# Replacing residues in a minibinder against a putative Streptococcus merionis transcriptional regulator

Target, a putative transcriptional regulator from Streptococcus merionis (possibly a single domain of it): MKKENLTTFIASRIRTLRKEKRYSQEKLAVDSGLDPRYVNKFENGRYNARLETIDKLLETLETSYSEFFQFDLQINQRELNQLLQILSEMPEEEQHEKLKAILTLLKS

Starting minibinder: NSSSKATKRRLKRILLMIFFFVRFLKDEPELREDFLDALIDFFDANPYVTEDDLVDFIKNFDFGDDYDPELQVEFLLKAFDEADADDDDDDDQ

Predicted structure:
Amino acid sequence: MKKENLTTFIASRIRTLRKEKRYSQEKLAVDSGLDPRYVNKFENGRYNARLETIDKLLETLETSYSEFFQFDLQINQRELNQLLQILSEMPEEEQHEKLKAILTLLKS
Amino acid sequence: NSSSKATKRRLKRILLMIFFFVRFLKDEPELREDFLDALIDFFDANPYVTEDDLVDFIKNFDFGDDYDPELQVEFLLKAFDEADADDDDDDDQ
């Protein structure tokens, strides 16, 4: 019944950050230069996100895009860096084969 | 050095886009399978895949009417550009 997509993810992250910064939905919208009802409608799945609007919300919340997305992936940065180092030292053909192997593993 | 850095950057962006969309589809297992199958076929047909190639693949994949893959890709690219600005340390002499 319920589908998760990027708009739903963004809405959930905005809601979390908004509450951490102690903003009401109305105050966040007004401080971002948006219609006072915008954040309520956005958090309830009523709008598709526009990049310009997301920029305004994140600016008010003092959150970068990198910071925003890093909270969701939960990737061990040290292990990712080690994988990237190993892959980057391979010839391009081997890098390609390793990427295909990763895709195959993700299907399981 | 700068060649290795560019290679790591490409591989990181490709992997993070793949992981993000696989996670994005966690509640749609049939669509996720279709995405991964199509992506494997894409890698089979293209012996070298750039970031732009993957972006084009994602924009052309049919996620259905409830998704806006162009916005999703633009969002990820902006996050990547911010991360590259933080990591772009030119201490090489």

All structures and binding effects below were computed, and none was measured.

## Step 1: Asp27Asn + Arg32Lys + Phe75Met

This variant's affinity for the target was estimated to be higher than that of the starting design, so it was carried forward. On the binder's fourth helix, Phe75 had lain against the target's Leu6, Ile10, Leu51, Ile54, Tyr65 and Phe69. The flexible Met75 gave up Leu6 and Leu51 but reached Phe68, while the binder's Phe21 and Phe63 picked up Leu6.

Asn27 removed a negative charge near the target's Glu4, and Lys32 gained a hydrogen bond to the backbone of the target's Leu106. Any of these replacements could have helped.

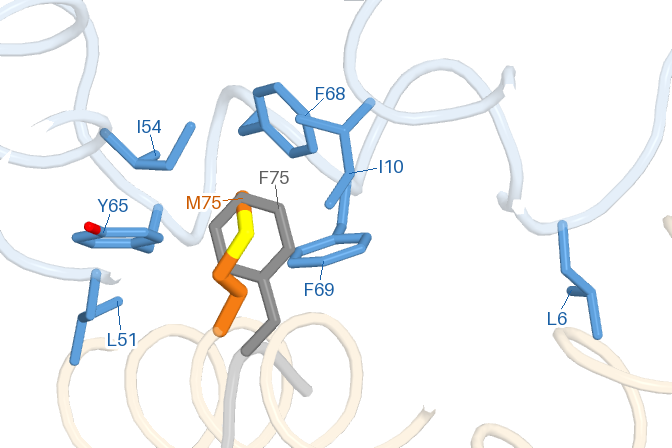
Phe75Met among the target's Leu6, Ile10, Ile54, Tyr65, Phe68 and Phe69, with the old side chain gray, the new one orange and target residues blue. Throughout, dashed lines are the polar contacts of just the one model drawn; only those that persist from model to model count as bonds in the text.

## Step 2: Gln72Ile

Predicted affinity improved after Gln72Ile, and this became the best design so far. Gln72, also on the fourth helix, had hydrogen-bonded to the backbone of the target's Leu6 and touched Ile10. Isoleucine instead nestled against Leu6, Phe9, Ile10 and Phe69, a greasy patch that probably suits a hydrocarbon better than an amide. The binder's Lys78 also formed a salt bridge with the target's Asp55, although Lys32 lost its new hydrogen bond.

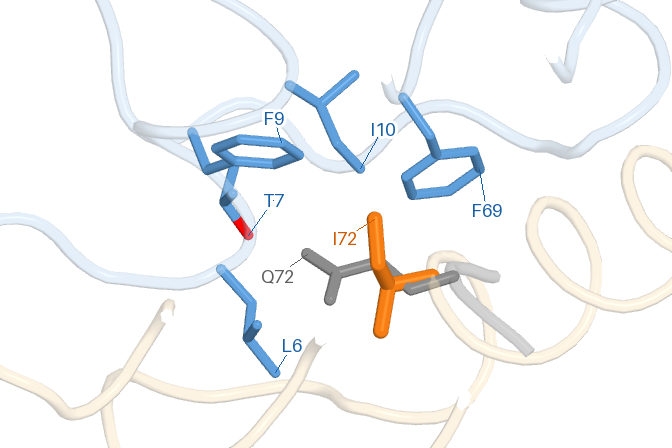
Gln72Ile beside the target's Leu6, Phe9, Ile10 and Phe69.

## Step 3: Leu15Met + Glu74Lys

Modelled affinity was maintained following this pair, and the best design so far stayed unchanged. On the binder's first helix, Leu15 had met the target's Leu99 and Ile102; methionine kept Leu99 and traded Ile102 for Leu83. Binder position 74 touched the target's Leu51 with either charge, suggesting that its carbon stem made the contact.

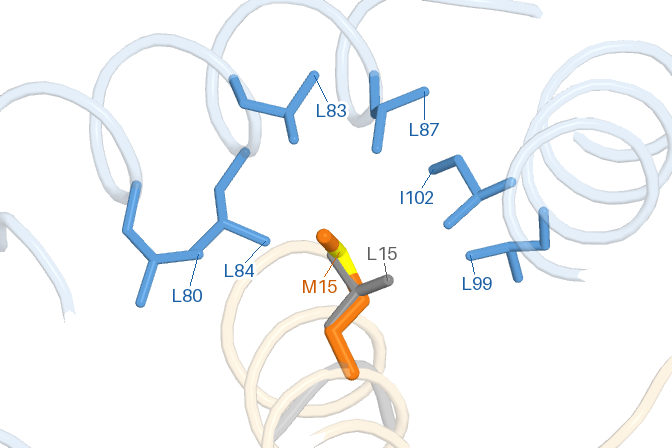
Leu15Met near the target's Leu83, Leu99 and Ile102.

## Step 4: Ser4Lys

In terms of predicted binding, Ser4Lys was neither a gain nor a loss, and it was not kept. Ser4, near the binder's N-terminus, had no lasting contact, whereas lysine formed a salt bridge with the target's Glu89. An ion pair at the rim may earn little because water already solvates both charges well.

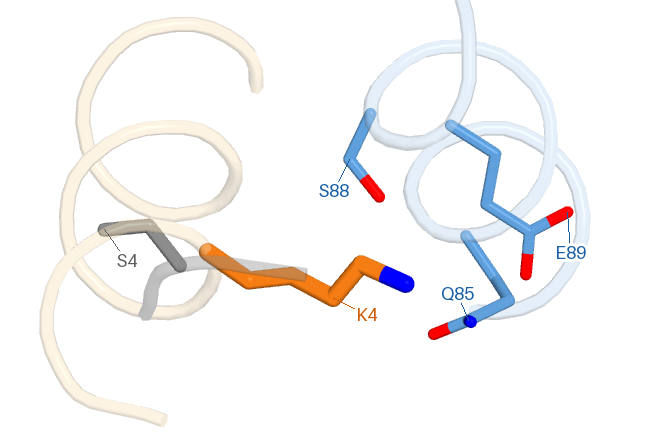
Ser4Lys near the target's Gln85, Ser88 and Glu89.

## Step 5: Leu11Gln + Pro47Met + Glu82Asp

This variant's affinity was estimated to be lower than that of the best design so far, and it was dropped. The binder's Leu11 had covered the target's Leu87, Ser88 and Leu99; glutamine retained only Leu99 and hydrogen-bonded to Gln95. The binder's Glu82 had hydrogen-bonded to the backbone of the target's Tyr65 and Ser66 and to the Ser66 side chain, but the shorter aspartate held only the Tyr65 bond.

In a binder loop, Met47 preserved the backbone bond to the target's His96 and added side-chain contact with Glu93 and His96. The losses at 11 and 82 look the likelier causes, though neither was isolated.

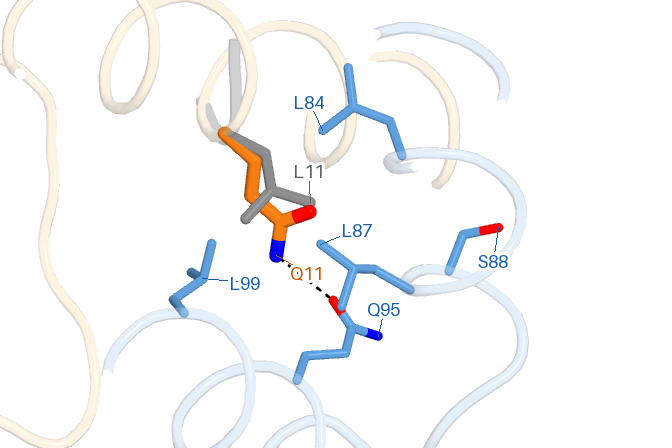
Leu11Gln near the target's Leu87, Ser88, Gln95 and Leu99.

## Step 6: Ile40Leu + Pro47Gly

Computed affinity was essentially unchanged after this pair, which was not adopted. On the binder's second helix, Leu40 kept isoleucine's contact with the target's Leu103 and added Lys100. Gly47 still bonded to the target's His96, which makes sense for an interaction made through the backbone.

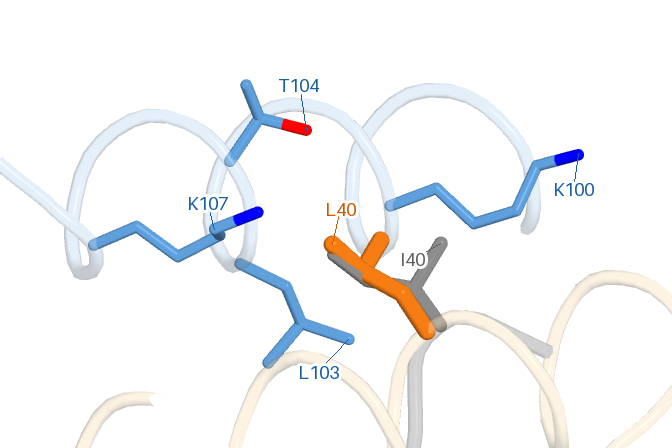
Ile40Leu beside the target's Lys100, Leu103 and Lys107.

## Step 7: Ser2Pro + Pro69Ala

Predicted affinity held level following these replacements, so the best design so far stood. Binder position 2 had no regular partner before or after, and position 69 only grazed the target's Leu6 either way. There was apparently little at stake.

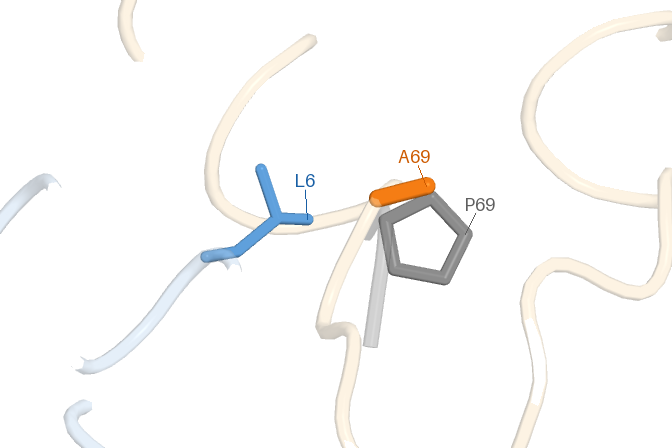
Pro69Ala near the target's Leu6.

## Step 8: Asp66Glu + Glu74Asp

For modelled binding, this pair was neither an advance nor a setback, and it was set aside. The binder's loop residue Asp66 had touched the target's Lys2 and formed a salt bridge with Arg46. Glutamate lost both and merely brushed Thr7, while the binder's Asp74 stayed against the target's Leu51. As in step 4, a peripheral salt bridge seemed to matter little.

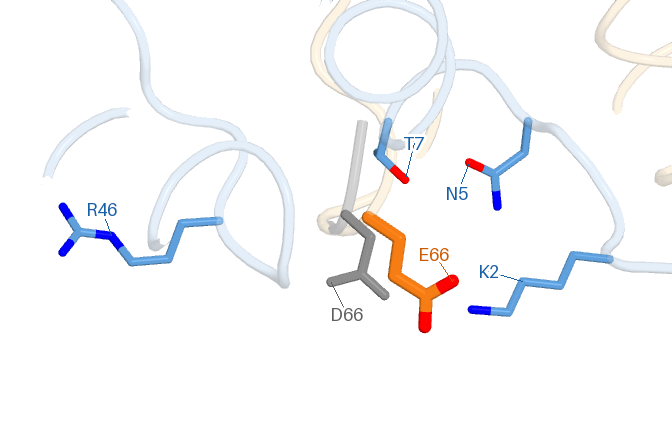
Asp66Glu near the target's Lys2, Thr7 and Arg46.

## Step 9: Met75Val + Phe80Val

The affinity of this variant was estimated to fall below that of the best design so far, so it was discarded. Val75 still touched the target's Tyr65 and Phe69 but no longer reached Ile10, Ile54 or Phe68. Val80 lost phenylalanine's contact with the target's Phe71, and the binder's Phe20 came away from the target's Phe9 and Phe69. Valine was probably too short at one or both sites.

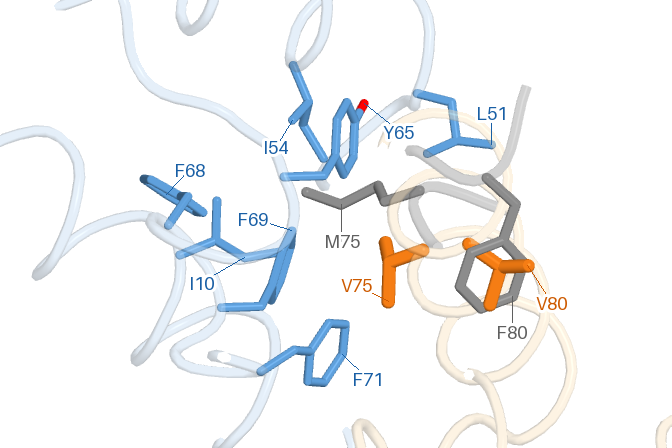
Met75Val and Phe80Val with the target's Ile10, Ile54, Tyr65, Phe68, Phe69 and Phe71.

## Step 10: Glu28Asp + Glu70Ser

Predicted affinity improved after this pair, making it the new best design so far. The binder's Glu28 had only skimmed the target's Lys3, and Asp28, Glu70 and Ser70 all lacked stable partners, so direct contacts do not explain the gain. Elsewhere, the binder's Lys32 recovered its bond to the target's Leu106 backbone, Phe63 took over from Ile72 against the target's Leu6, and Tyr67 met the target's Thr7.

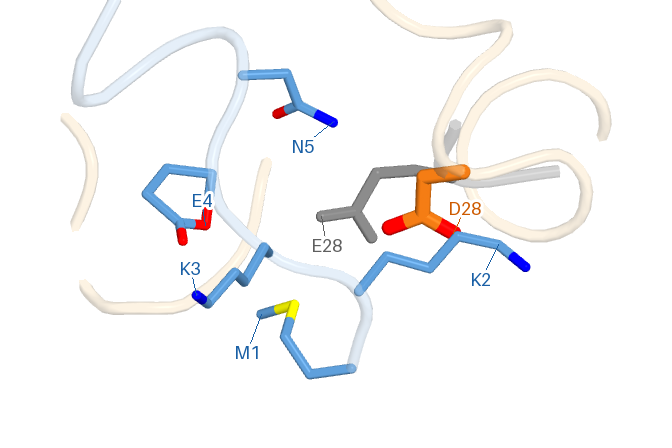
Glu28Asp near the target's Lys2, Lys3 and Glu4.

## Step 11: Glu33Met + Met75Glu

Computed affinity decreased sharply following these replacements, and they were not kept. Glu75 retained the target's Tyr65 and Phe69 but lost Ile10, Ile54 and Phe68. A carboxylate in this hydrophobic pocket would have to shed water with little in return, a plausible cause of the drop. However, on the second helix, Met33 also settled against the target's Lys107, which glutamate had hardly reached, and the neighbouring Lys32 lost its hydrogen bond.

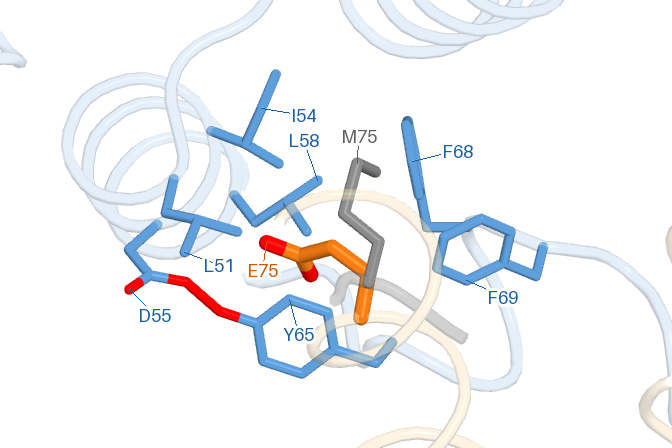
Met75Glu among the target's Ile54, Tyr65, Phe68 and Phe69.

## Step 12: Leu16Phe

In terms of predicted binding, Leu16Phe was a step backward, and leucine stayed. On the first helix, Leu16 had rested against the target's Leu80, and phenylalanine added Leu73. But the binder's Leu76 and Phe80 both lost the target's Phe71. The rigid ring may have disturbed the packing next door at a cost greater than its own gain.

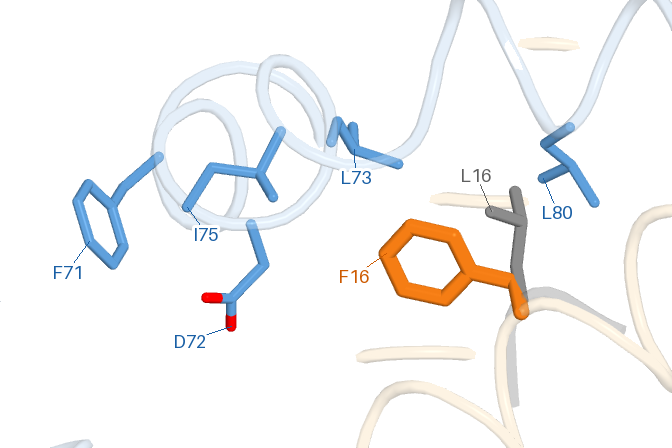
Leu16Phe near the target's Phe71, Leu73 and Leu80.

## Step 13: Glu82Tyr

The Glu82Tyr variant's affinity was estimated to be lower than that of the best design so far, so glutamate was retained. Tyrosine made no persistent contact, giving up the packing against the target's Ser64 and Tyr65 and the hydrogen bonds to Tyr65 and Ser66. The binder's Ala79 also lost its backbone bond to Ser66.

Those target residues begin a helix, where exposed backbone NH groups favor a carboxylate. Together with step 5, this suggests that both glutamate's charge and its reach matter.

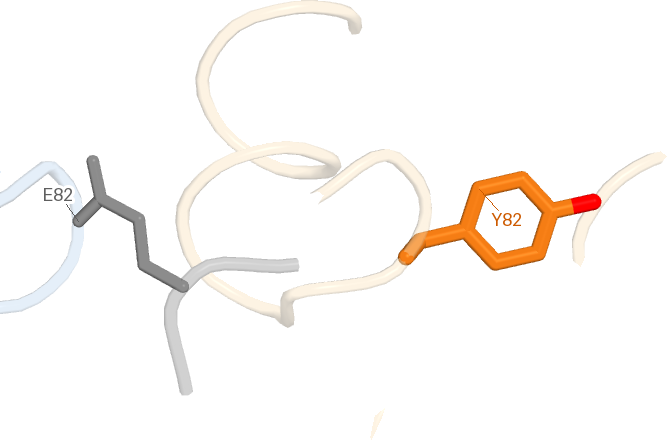
Glu82Tyr with the old binder laid onto the new pose and no target residue close enough to be drawn.

## Step 14: Phe19Val + Lys78His

Modelled affinity was reduced after this pair, which was dropped. The binder's Phe19 had spanned the target's Ile75 and Leu106, and valine reached neither. His78 kept lysine's contacts with the target's Leu51 and Tyr65 but, being shorter and mostly uncharged, lost the Asp55 salt bridge. Either loss could account for the result.

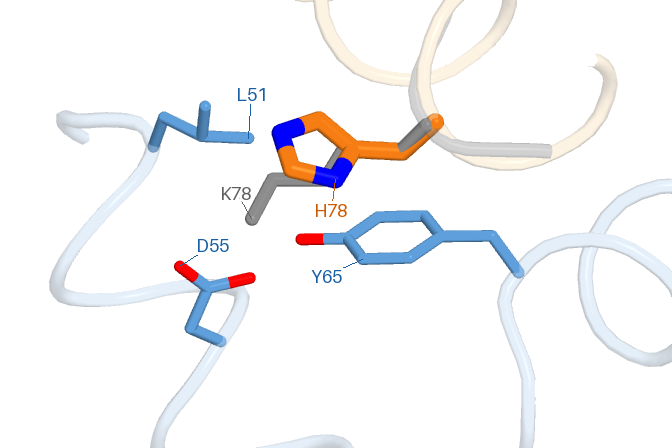
Lys78His beside the target's Leu51, Asp55 and Tyr65.

## Step 15: Leu15Ser + Glu33Met

Predicted affinity fell steeply following these replacements, and the best design so far stood. The small, polar Ser15 lost the target's Leu99 and Ile102 and only grazed Leu84. Since methionine was tolerated there in step 3, the site probably needs hydrophobic bulk.

The binder's Met33 again lay against the target's Lys107, and Lys32 again lost its bond. Glu33Met was present in both steep drops and was never tested alone, so it may share the blame.

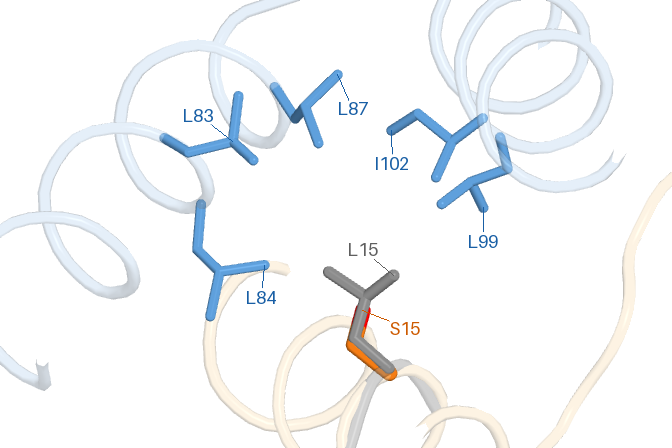
Leu15Ser near the target's Leu84, Leu99 and Ile102.

## Step 16: Phe21Leu

For computed binding, Phe21Leu was a setback and was not adopted. Both side chains touched the target's Leu6, but with leucine the binder's Phe63 lost Leu6 while Ile72 regained it. The binder's Phe19 and Arg23 also left the target's Ile75 and Gln74, respectively. The ring may help hold its neighbours in position.

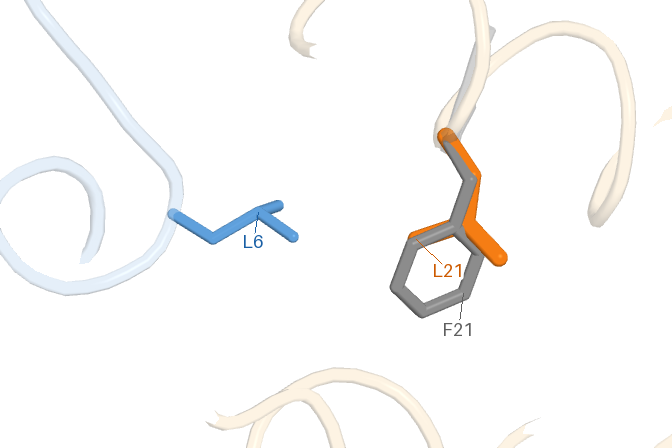
Phe21Leu beside the target's Leu6.

## Step 17: Lys12Arg + Leu76Gln

This variant's affinity was estimated to be below that of the best design so far, and it was set aside. The binder's Lys12 had lain along the target's Leu80 and Leu84; arginine gave up Leu80 and hydrogen-bonded to Gln77 and Asn81. The binder's Leu76 had touched the target's Phe69 and Phe71, whereas glutamine kept only Phe69. The new polar bonds apparently did not make up for the lost hydrophobic contact.

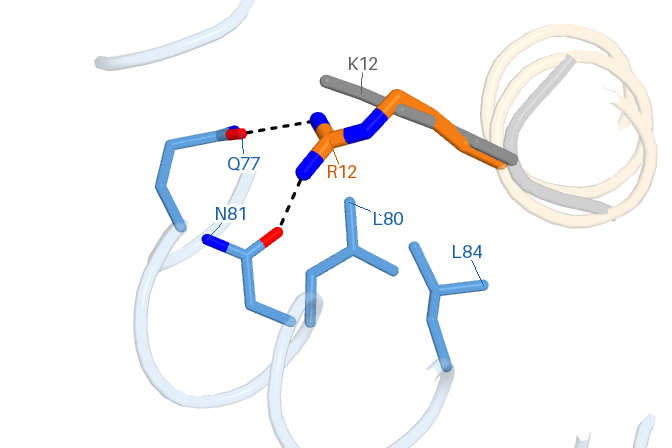
Lys12Arg near the target's Gln77, Leu80, Asn81 and Leu84.

## Step 18: Leu16Met + Val22Ile + Ile40Leu

Predicted affinity was about the same after these replacements, so they were not carried forward. Met16 kept the target's Leu80 and added Phe71 and Ile75 without displacing the binder's Leu76 or Phe80, perhaps because it can bend where the ring in step 12 could not. Ile22 lost valine's faint contact with the target's Leu106, and Leu40 behaved as in step 6.

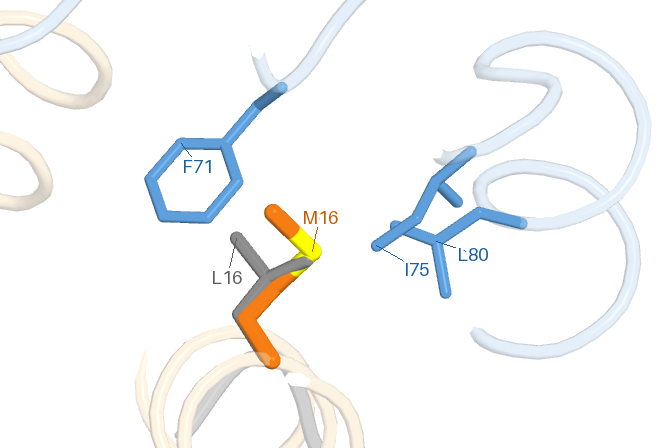
Leu16Met among the target's Phe71, Ile75 and Leu80.

## Step 19: Leu39Ile + Leu76Lys + Phe80Tyr

Modelled affinity decreased following these replacements, and they were discarded. Ile39 preserved leucine's contact with the target's Leu103. Lys76 kept the target's Phe69 but lost Phe71, as did Tyr80, which was left without a regular partner. Losing cover on Phe71 also accompanied the declines in steps 9, 12 and 17, which points to it as a likely cause.

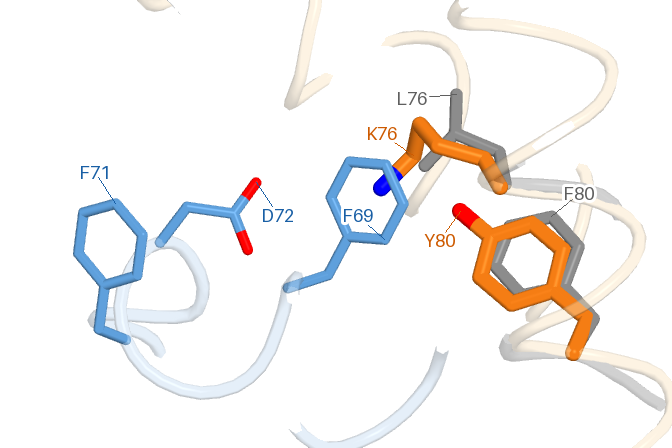
Leu76Lys and Phe80Tyr near the target's Phe69, Phe71 and Asp72.

## The final design and what the target favors

The best design overall came from step 10 and carried Asp27Asn + Glu28Asp + Arg32Lys + Glu70Ser + Gln72Ile + Phe75Met. It was predicted to bind far better than the starting design, with a confidently modelled interface.

Final sequence: NSSSKATKRRLKRILLMIFFFVRFLKNDPELKEDFLDALIDFFDANPYVTEDDLVDFIKNFDFGDDYDPSLIVEMLLKAFDEADADDDDDDDQ

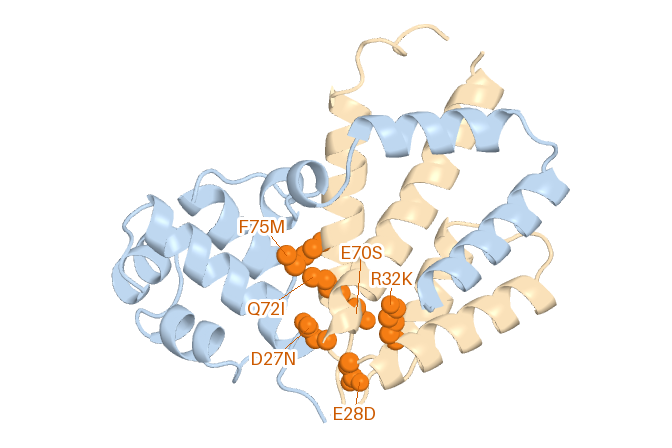
The final complex, with the target pale blue, the binder pale orange and side chains that differ from the start as orange spheres.

The predictions favor thorough hydrophobic coverage of two target regions. Around the target's Leu6, Phe9, Ile10, Ile54, Tyr65, Phe68, Phe69 and Phe71, they favor isoleucine at binder position 72, a long nonpolar residue such as methionine at 75, leucine at 76 and phenylalanine at 21 and 80. Along the target's Leu80 to Leu106, they favor leucine at binder position 11, leucine or methionine at 15 and 16, and phenylalanine at 19, with aliphatic residues at 39 and 40 and the untested Phe43 covering the target's Leu103. Of these preferences, only those at 16, 21 and 72 have support from single replacements.

Among polar contacts, the predictions most clearly favor the binder's Glu82 at the target's Tyr65 and Ser66, and possibly its Lys78 opposite the target's Asp55. Salt bridges at the rim made little computed difference. The changes to avoid are shrinking the hydrophobic anchors, making them polar or charged, putting a ring at binder position 16, and anything that uncovers the target's Phe71.